# Side-chain replacements in a nanobody against a DtxR-type helix-turn-helix protein

The surface covered by the nanobody combined two features of its target, an HTH DtxR-type domain-containing protein from Hornefia. One was a basic helix end running into a short, serine-containing loop, and the other was a helical stretch with small and aliphatic side chains between two glutamates.

Target sequence: MKLTSSHLKYLLAIYEIAKETPEVSSSGIARKLSVSKPSVSTMLVSLQERGFLVKERYGKVHLTDSGYQIARRISENVDTLVDNLPKTGLALTSGEIHAIACIVATEMPDKNFTSV

Starting nanobody: QVQLQESGGGLVQAGGSLRLSCAASGRTFRVYNMGWFRQAPGKEREFVATINWNGSSTYYTDSVKGRFTISRDNAKNTVYLQMNSLKPDDTAVYYCAALPVFYGPFDSEEDYEYWGQGTQVTVSS

Folding the sequences together gives this model.
């Protein structure tokens, strides 16, 4: 089963939200990713069918152990990039640094993710 | 670090078409979701359309859905708004704006980091 960059972006977004709040909502995901609520609903169904999260009532979402493992490893790559991008000497805002890190981590994932 | 400049505005009759362009300068254009906003005389600026950083996702406010198409050409650092079936109610100054990926809601102007100067679109009846 192959994960797309869109799958990885959602898993990362859910992981990041979960670090700040006890519950992750579909509206919170839509806000984080700048996508519509119907798009979130469709993707959450897909990720649940693949075993990476569970949808609860009222739009709440929880990662499974396998979803968490993927999201955490992506987040570690994001943190590494965030720590090192300023060292390049490029004049980047904090928003740009985080955006670049997330794009790289989800578009060029560790090859191990392709076997999940 | 990004500078935005709109063009392509003008006067057009109702039912006509215009294509707006937003030229971006700067090396970081590709990490931004891009949006179009508009401001009619005496009204607050409102969201029109957005396209994500790689062009794979778009969203439109209800009043323009089916008539307007947002697109981007990352090789040219340019965003477009194709406006068809124009109505007098579409008359406004149109602004291009840039929002970093993973940063917040695309329909709230408060999170957009960079803005163009605006281009006037006037639709006569």
């Amino acid at each position: 089963m192959k994960l797309t960059s869109s799958h990885l972006k959602y898993l990362l977004a859910i992981y990041e939200i979960a670090k700040e709040t006890p519950e992750v909502s579909s509206s919170g995901i839509a806000r984080k990713l700048s996508v519509s609520k119907p798009s979130v609903s469709t993707m959450l169904v897909s990720l649940q069918e693949r075993g990476f999260l569970v949808k609860e009532r009222y739009g709440k979402v929880h990662l499974t152990d396998s979803g968490y493992q993927i999201a955490r490893r992506i987040s570690e790559n994001v943190d590494t990039l965030v720590d090192n991008l300023p060292k390049t000497g490029l004049a980047l805002t904090s928003g740009e640094i985080h955006a670049i890190a997330c794009i790289v981590a989800t578009e060029m994932p560790d090859k191990n993710f392709t076997s999940v | 670090q990004v500078q935005l400049q709109e063009s392509g505005g003008g006067l057009v009759q109702a039912g006509g078409s215009l294509r707006l362009s937003c030229a971006a300068s700067g090396r970081t254009f590709r990490v931004y979701n891009m949006g179009w906003f508009r401001q009619a005389p005496g009204k607050e600026r409102e969201f029109v359309a957005t396209i994500n950083w790689n062009g794979s996702s778009t969203y439109y406010t209800d009043s323009v859905k089916g008539r307007f198409t947002i697109s981007r050409d990352n090789a040219k650092n340019t965003v477009y708004l194709q406006m068809n079936s124009l109505k007098p109610d579409d008359t406004a100054v149109y602004y291009c704006a840039a929002l970093p990926v993973f940063y917040g809601p695309f329909d709230s102007e408060e999170d957009y980091e960079y803005w163009g100067q605006g281009t006037q679109v006037t639709v006569s009846s």

Residues are numbered sequentially along each chain, not by an antibody scheme. All structures and effects on binding described here were computed, so they are plausible estimates rather than measurements.

In the starting model, the nanobody's CDR3 lay across target residues Arg31 to Val35 and reached Gly95 and Cys102. CDR1 met target Glu96 and the neighboring nonpolar side chains, while CDR2 touched target Ser36, Ile103 and Glu107. Each mutant was compared with the parent sequence, meaning the best design at that point.

## L99G

Replacing Leu99 in CDR3 with glycine was predicted to weaken binding, and the parent sequence was kept. The leucine had only grazed target Ser34, yet without it the nanobody could not be placed reliably. Glycine removes bulk and frees the backbone, so the leucine may have mattered mainly as a support for the loop.

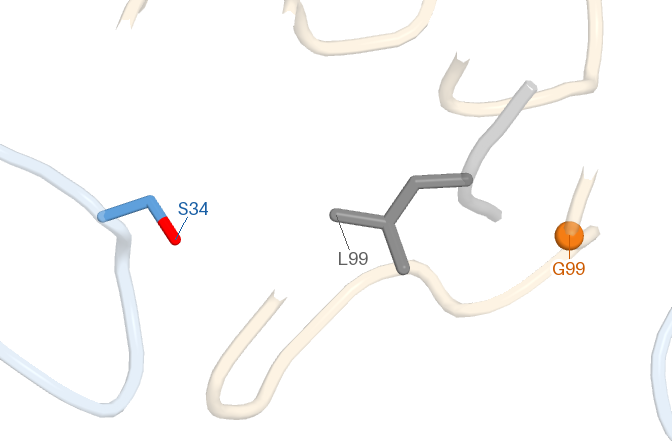
L99G beside target Ser34, with the old side chain in gray, the new one in orange and target residues in blue. Throughout, dashed lines are the polar contacts of just the one model drawn; the text goes by what most predictions agree on, which may be fewer bonds.

## P105S

The modelled interface improved with P105S in CDR3, and this mutant became the parent sequence. Serine rested against target Arg31 as proline had, and the binder's Asn33 gained a contact with target Ser34. A small polar residue is a reasonable neighbor for arginine, and removing the proline ring may have let the loop settle more comfortably.

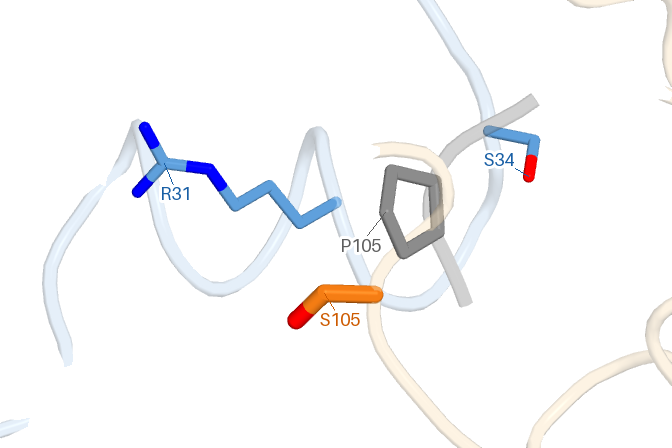
P105S with target Arg31 and Ser34.

## R30G

R30G in CDR1 left predicted affinity essentially unchanged and was not retained. Neither residue made a lasting contact with the target. Elsewhere, binder Gly104 gained a backbone hydrogen bond to target Ser34, binder Phe106 reached target Val35, and binder Asp111 formed a salt bridge with target Arg31. The binder's Asn33 lost its contact and its Glu113 no longer lay close to target Glu96, but these shifts brought no net advantage.

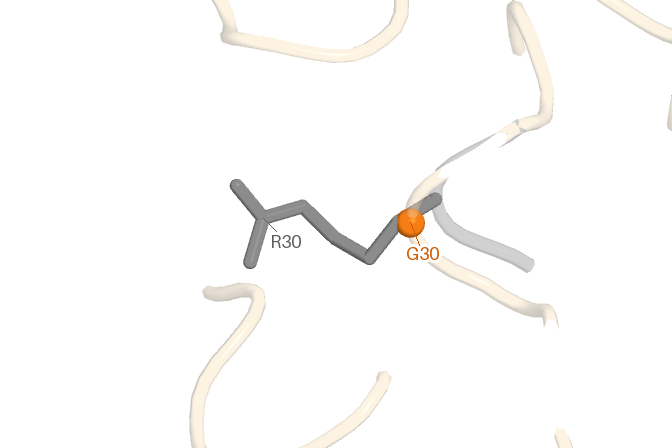
R30G, with no target residue near enough to be drawn.

## R27K

The conservative CDR1 replacement R27K was predicted to bind about as well as the parent sequence, which stayed in place. Arginine had brushed the target loop at Leu90 and Ala91, whereas lysine found no consistent partner. That peripheral contact apparently contributed little.

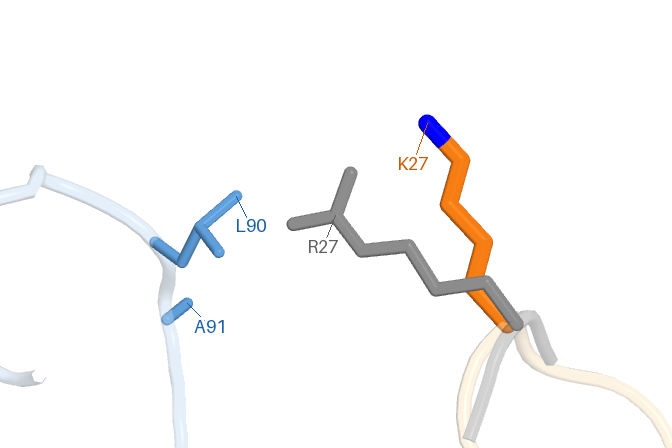
R27K near target Leu90 and Ala91.

## F106Q

F106Q in CDR3 was expected to reduce affinity and was discarded. The phenylalanine ring had lain against target Ser34, and the glutamine mutant had no well-defined binding position. A flexible polar side chain was probably a poor substitute for a broad, rigid surface covering this target loop.

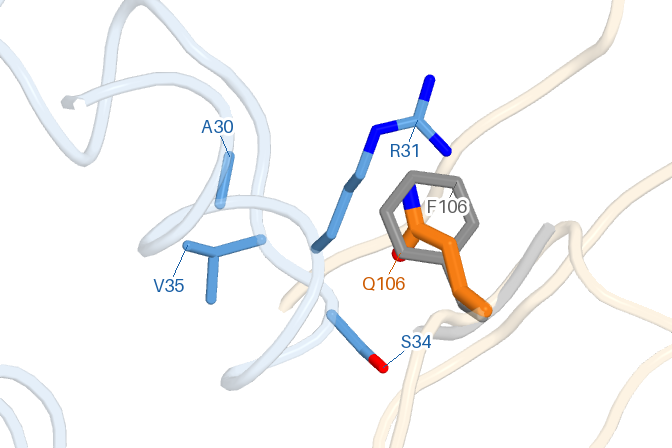
F106Q with target Ala30, Arg31, Ser34 and Val35.

## D107S

Binding was predicted to be far worse after the CDR3 replacement D107S, so it was dropped. The aspartate had made only marginal contact with target Arg31, but with serine the model no longer settled on a complex. So light a contact did not explain the size of the loss. The carboxylate may have complemented the basic surface nearby or helped to hold CDR3 in shape.

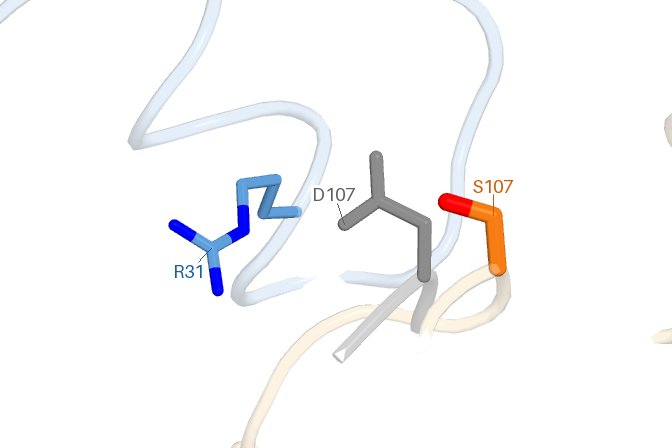
D107S beside target Arg31.

## G104S

The modelled interface deteriorated sharply with G104S, which was also set aside. This CDR3 glycine had skimmed target Arg31 and Lys32, and the serine mutant gave no dependable arrangement of the two proteins. Glycine permits close approach and backbone angles that other residues tolerate poorly, and either property could have been needed here.

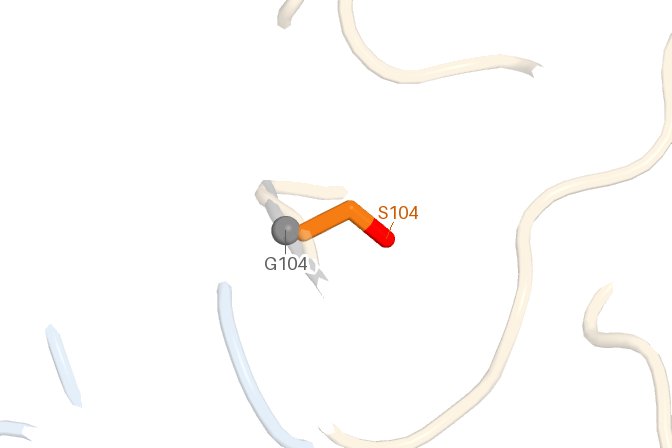
G104S laid onto the earlier design's pose, with no target residue close enough to be drawn.

## N54D

N54D in CDR2 was predicted to strengthen binding and was carried forward with P105S. Neither asparagine nor aspartate touched the target consistently, and the only change noted was that binder Asn33 lost its contact with target Ser34. The contacts therefore left the gain unexplained.

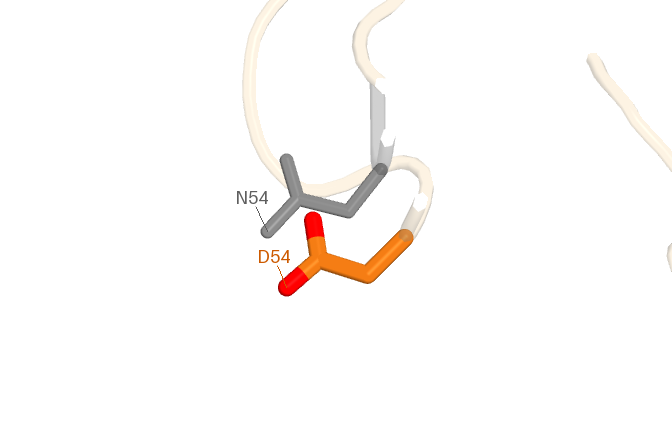
N54D, with no target residue within drawing range.

## V31A

Shortening Val31 of CDR1 to alanine was expected to reduce affinity greatly, and valine was retained. It had nestled against target Ala99, Ile100 and Ile103, whereas the mutant could not be positioned with any certainty. Alanine, with two fewer carbons, was presumably too short to cover this nonpolar helical patch.

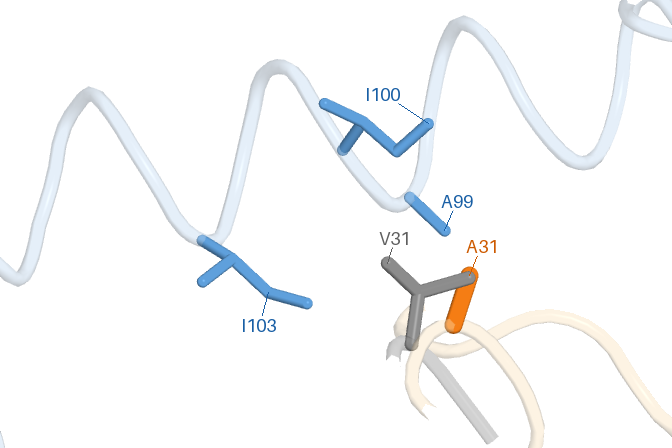
V31A against target Ala99, Ile100 and Ile103.

## E113F

E113F in CDR3 made no appreciable difference to predicted binding, and the parent sequence stood. Glutamate had made a glancing contact with target Thr93, phenylalanine found no regular partner, and binder Phe102 lost contact with target Leu12. Added hydrophobic bulk seemed to offer nothing where it had no surface to cover.

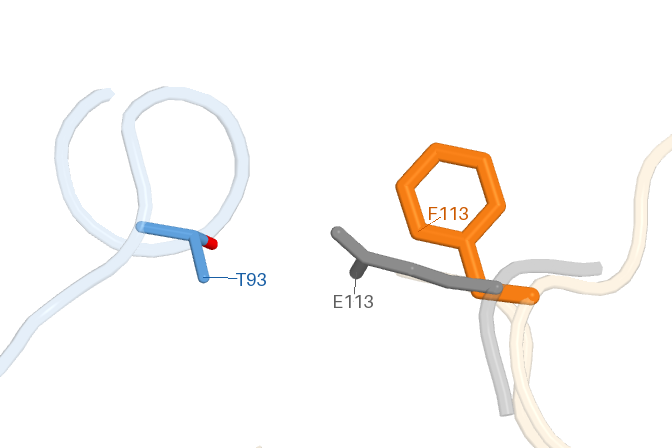
E113F near target Thr93.

## F102D

The CDR3 mutant F102D was predicted to bind much worse and was rejected. Phenylalanine had fitted among target Lys9, Leu12, Leu33, His98 and Cys102. Aspartate still touched His98 and Cys102 and formed a salt bridge with target Lys32, but it lost the other contacts and came close to the like charge of target Glu16. The binder's Asp54 also approached target Glu107. The new ion pair apparently could not compensate for lost nonpolar packing and these repulsions.

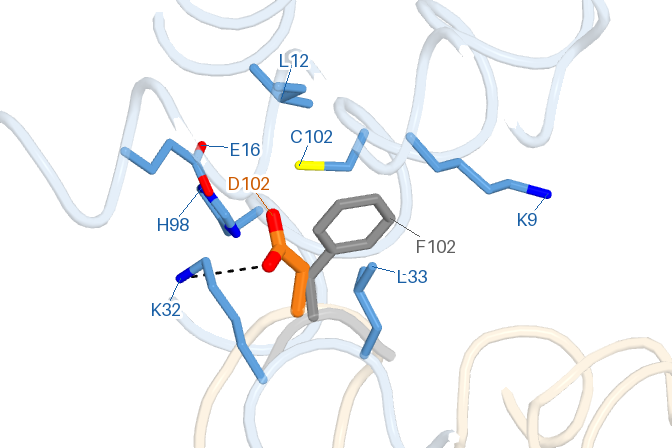
F102D among target Lys9, Leu12, Glu16, Lys32, Leu33, His98 and Cys102.

## W53R

With W53R in CDR2, expected affinity stayed about level, so tryptophan was kept. Its ring had covered target Ile103 and Glu107. Arginine preserved the Ile103 contact and made a salt bridge with Glu107, but brought its positive charge near target Lys9. These gains and costs may have roughly cancelled.

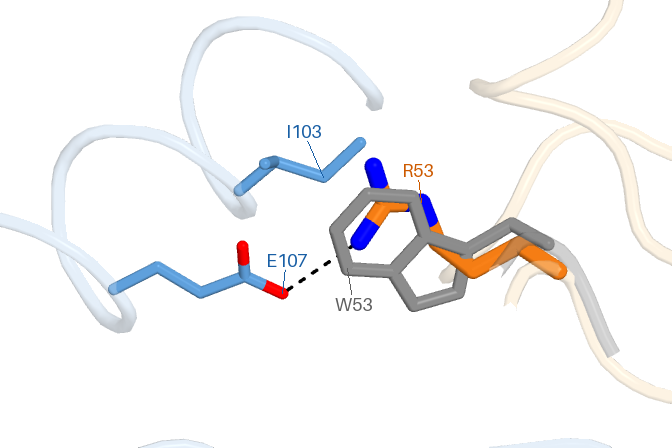
W53R with target Ile103 and Glu107.

## P100L

P100L in CDR3 was expected to enhance affinity substantially, and it joined P105S and N54D in the parent sequence. Proline had scarcely reached target Gly95, while leucine lay snugly against Gly95, Glu96 and Ala99. Glycine and alanine leave a shallow hollow on a helix, which leucine plausibly filled. The gain came even though binder Val31 lost contact with target Ala99 and binder Phe102 with target Leu12.

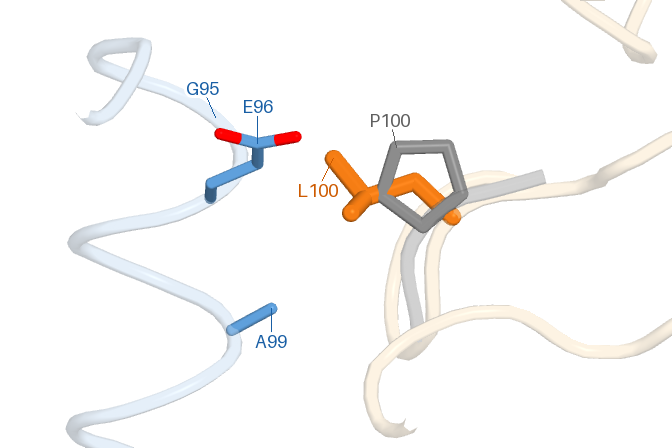
P100L against target Gly95, Glu96 and Ala99.

## L100F

Enlarging the same residue with L100F was predicted to weaken binding severely, and leucine remained. The contacts with target Gly95, Glu96 and Ala99 gave way to a complex with no trustworthy geometry. Together, the three variants suggested a requirement for size and shape: proline reached too little, leucine fitted, and the rigid aromatic ring was too bulky.

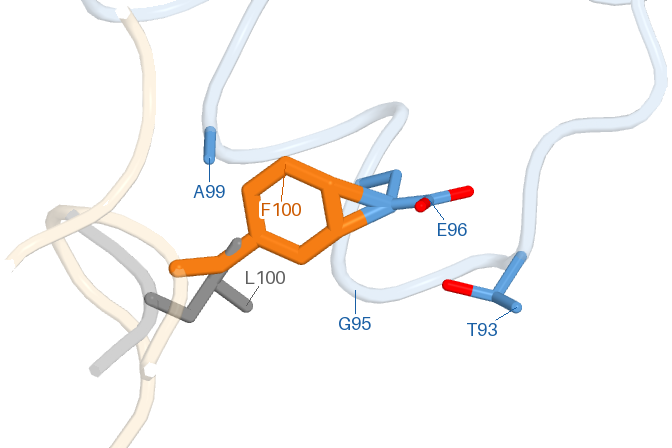
L100F with target Thr93, Gly95, Glu96 and Ala99.

## Y59N

Predicted binding was largely unaffected by Y59N in CDR2, which was not adopted. Tyrosine had leaned on target Val35 and Ser36 and hydrogen-bonded to the Ser36 backbone, whereas the shorter asparagine only just reached Ser36. Even a well-formed hydrogen bond seemed dispensable here, perhaps because water could replace it at the rim of the interface.

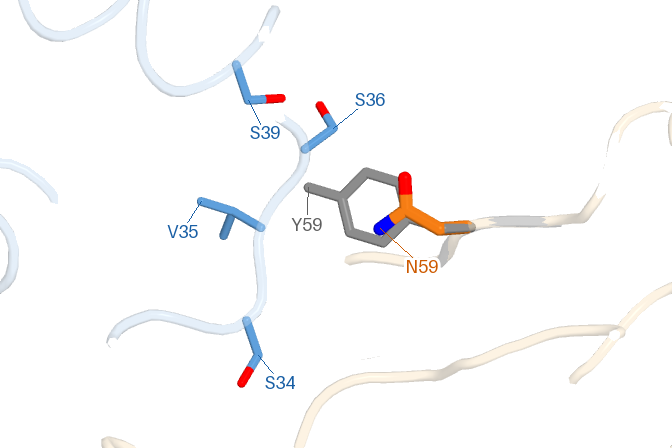
Y59N beside target Ser34, Val35, Ser36 and Ser39.

## Y103M

The modelled interface was neither better nor worse with Y103M in CDR3, and the parent sequence was unchanged. Tyrosine had been joined to target Lys32 by a hydrogen bond between the two backbones, while methionine made only faint contact with target Arg31 and Lys32. Neither the ring nor that bond appeared essential.

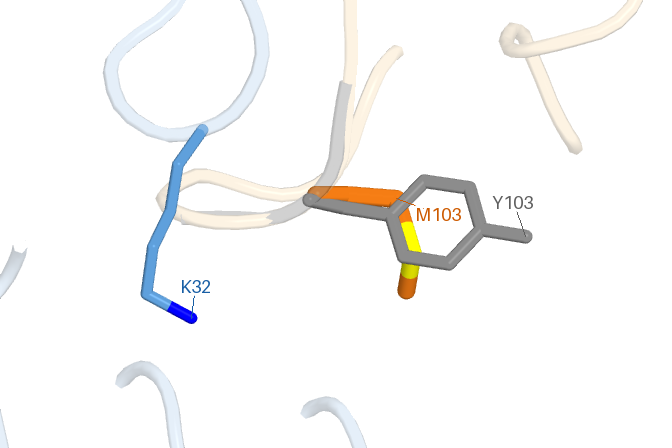
Y103M next to target Lys32.

## The resulting complex

The best design carried N54D, P100L and P105S. It was predicted to bind far better than the starting nanobody, and its interface was modelled with confidence.

Final nanobody: QVQLQESGGGLVQAGGSLRLSCAASGRTFRVYNMGWFRQAPGKEREFVATINWDGSSTYYTDSVKGRFTISRDNAKNTVYLQMNSLKPDDTAVYYCAALLVFYGSFDSEEDYEYWGQGTQVTVSS

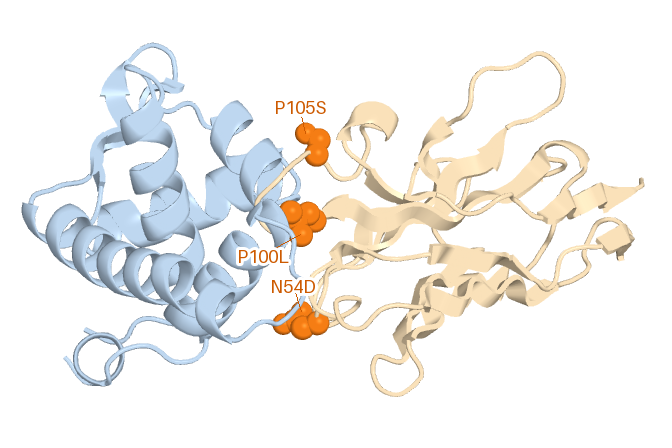
The whole final complex, with the target in pale blue, the binder in pale orange and the side chains that differ from the start as orange spheres.

## What this target asks of a binder

The predictions favored closely fitted nonpolar side chains at the center of the interface. These were leucine at binder position 100 over target Gly95, Glu96 and Ala99, valine at 31 against target Ile103, and phenylalanine at 102 among target Lys9, Leu33 and Cys102. In the final model, binder Thr28 and Tyr32 also hydrogen-bonded to target Glu96, although neither was varied.

Along the target's basic helix end and loop, the models favored a CDR3 with Gly104, whose backbone bonded to target Arg31 and Ser34, and Phe106, which covered target Ser34 and Val35. Serine was preferred to proline at binder position 105, and the binder's Leu99 and Asp107 were worth keeping despite their sparse contacts. Aspartate was preferred at binder position 54 for no evident reason, since it lay near the like charge of target Glu107.

Binder positions 27, 30, 53, 59, 103 and 113 each tolerated the replacement tried, without predicted benefit. The changes to avoid were shrinking Val31 or Leu99, enlarging Leu100 to an aromatic ring, giving Gly104 a side chain, removing the charge of Asp107, and exchanging Phe102 or Phe106 for an acidic or polar residue.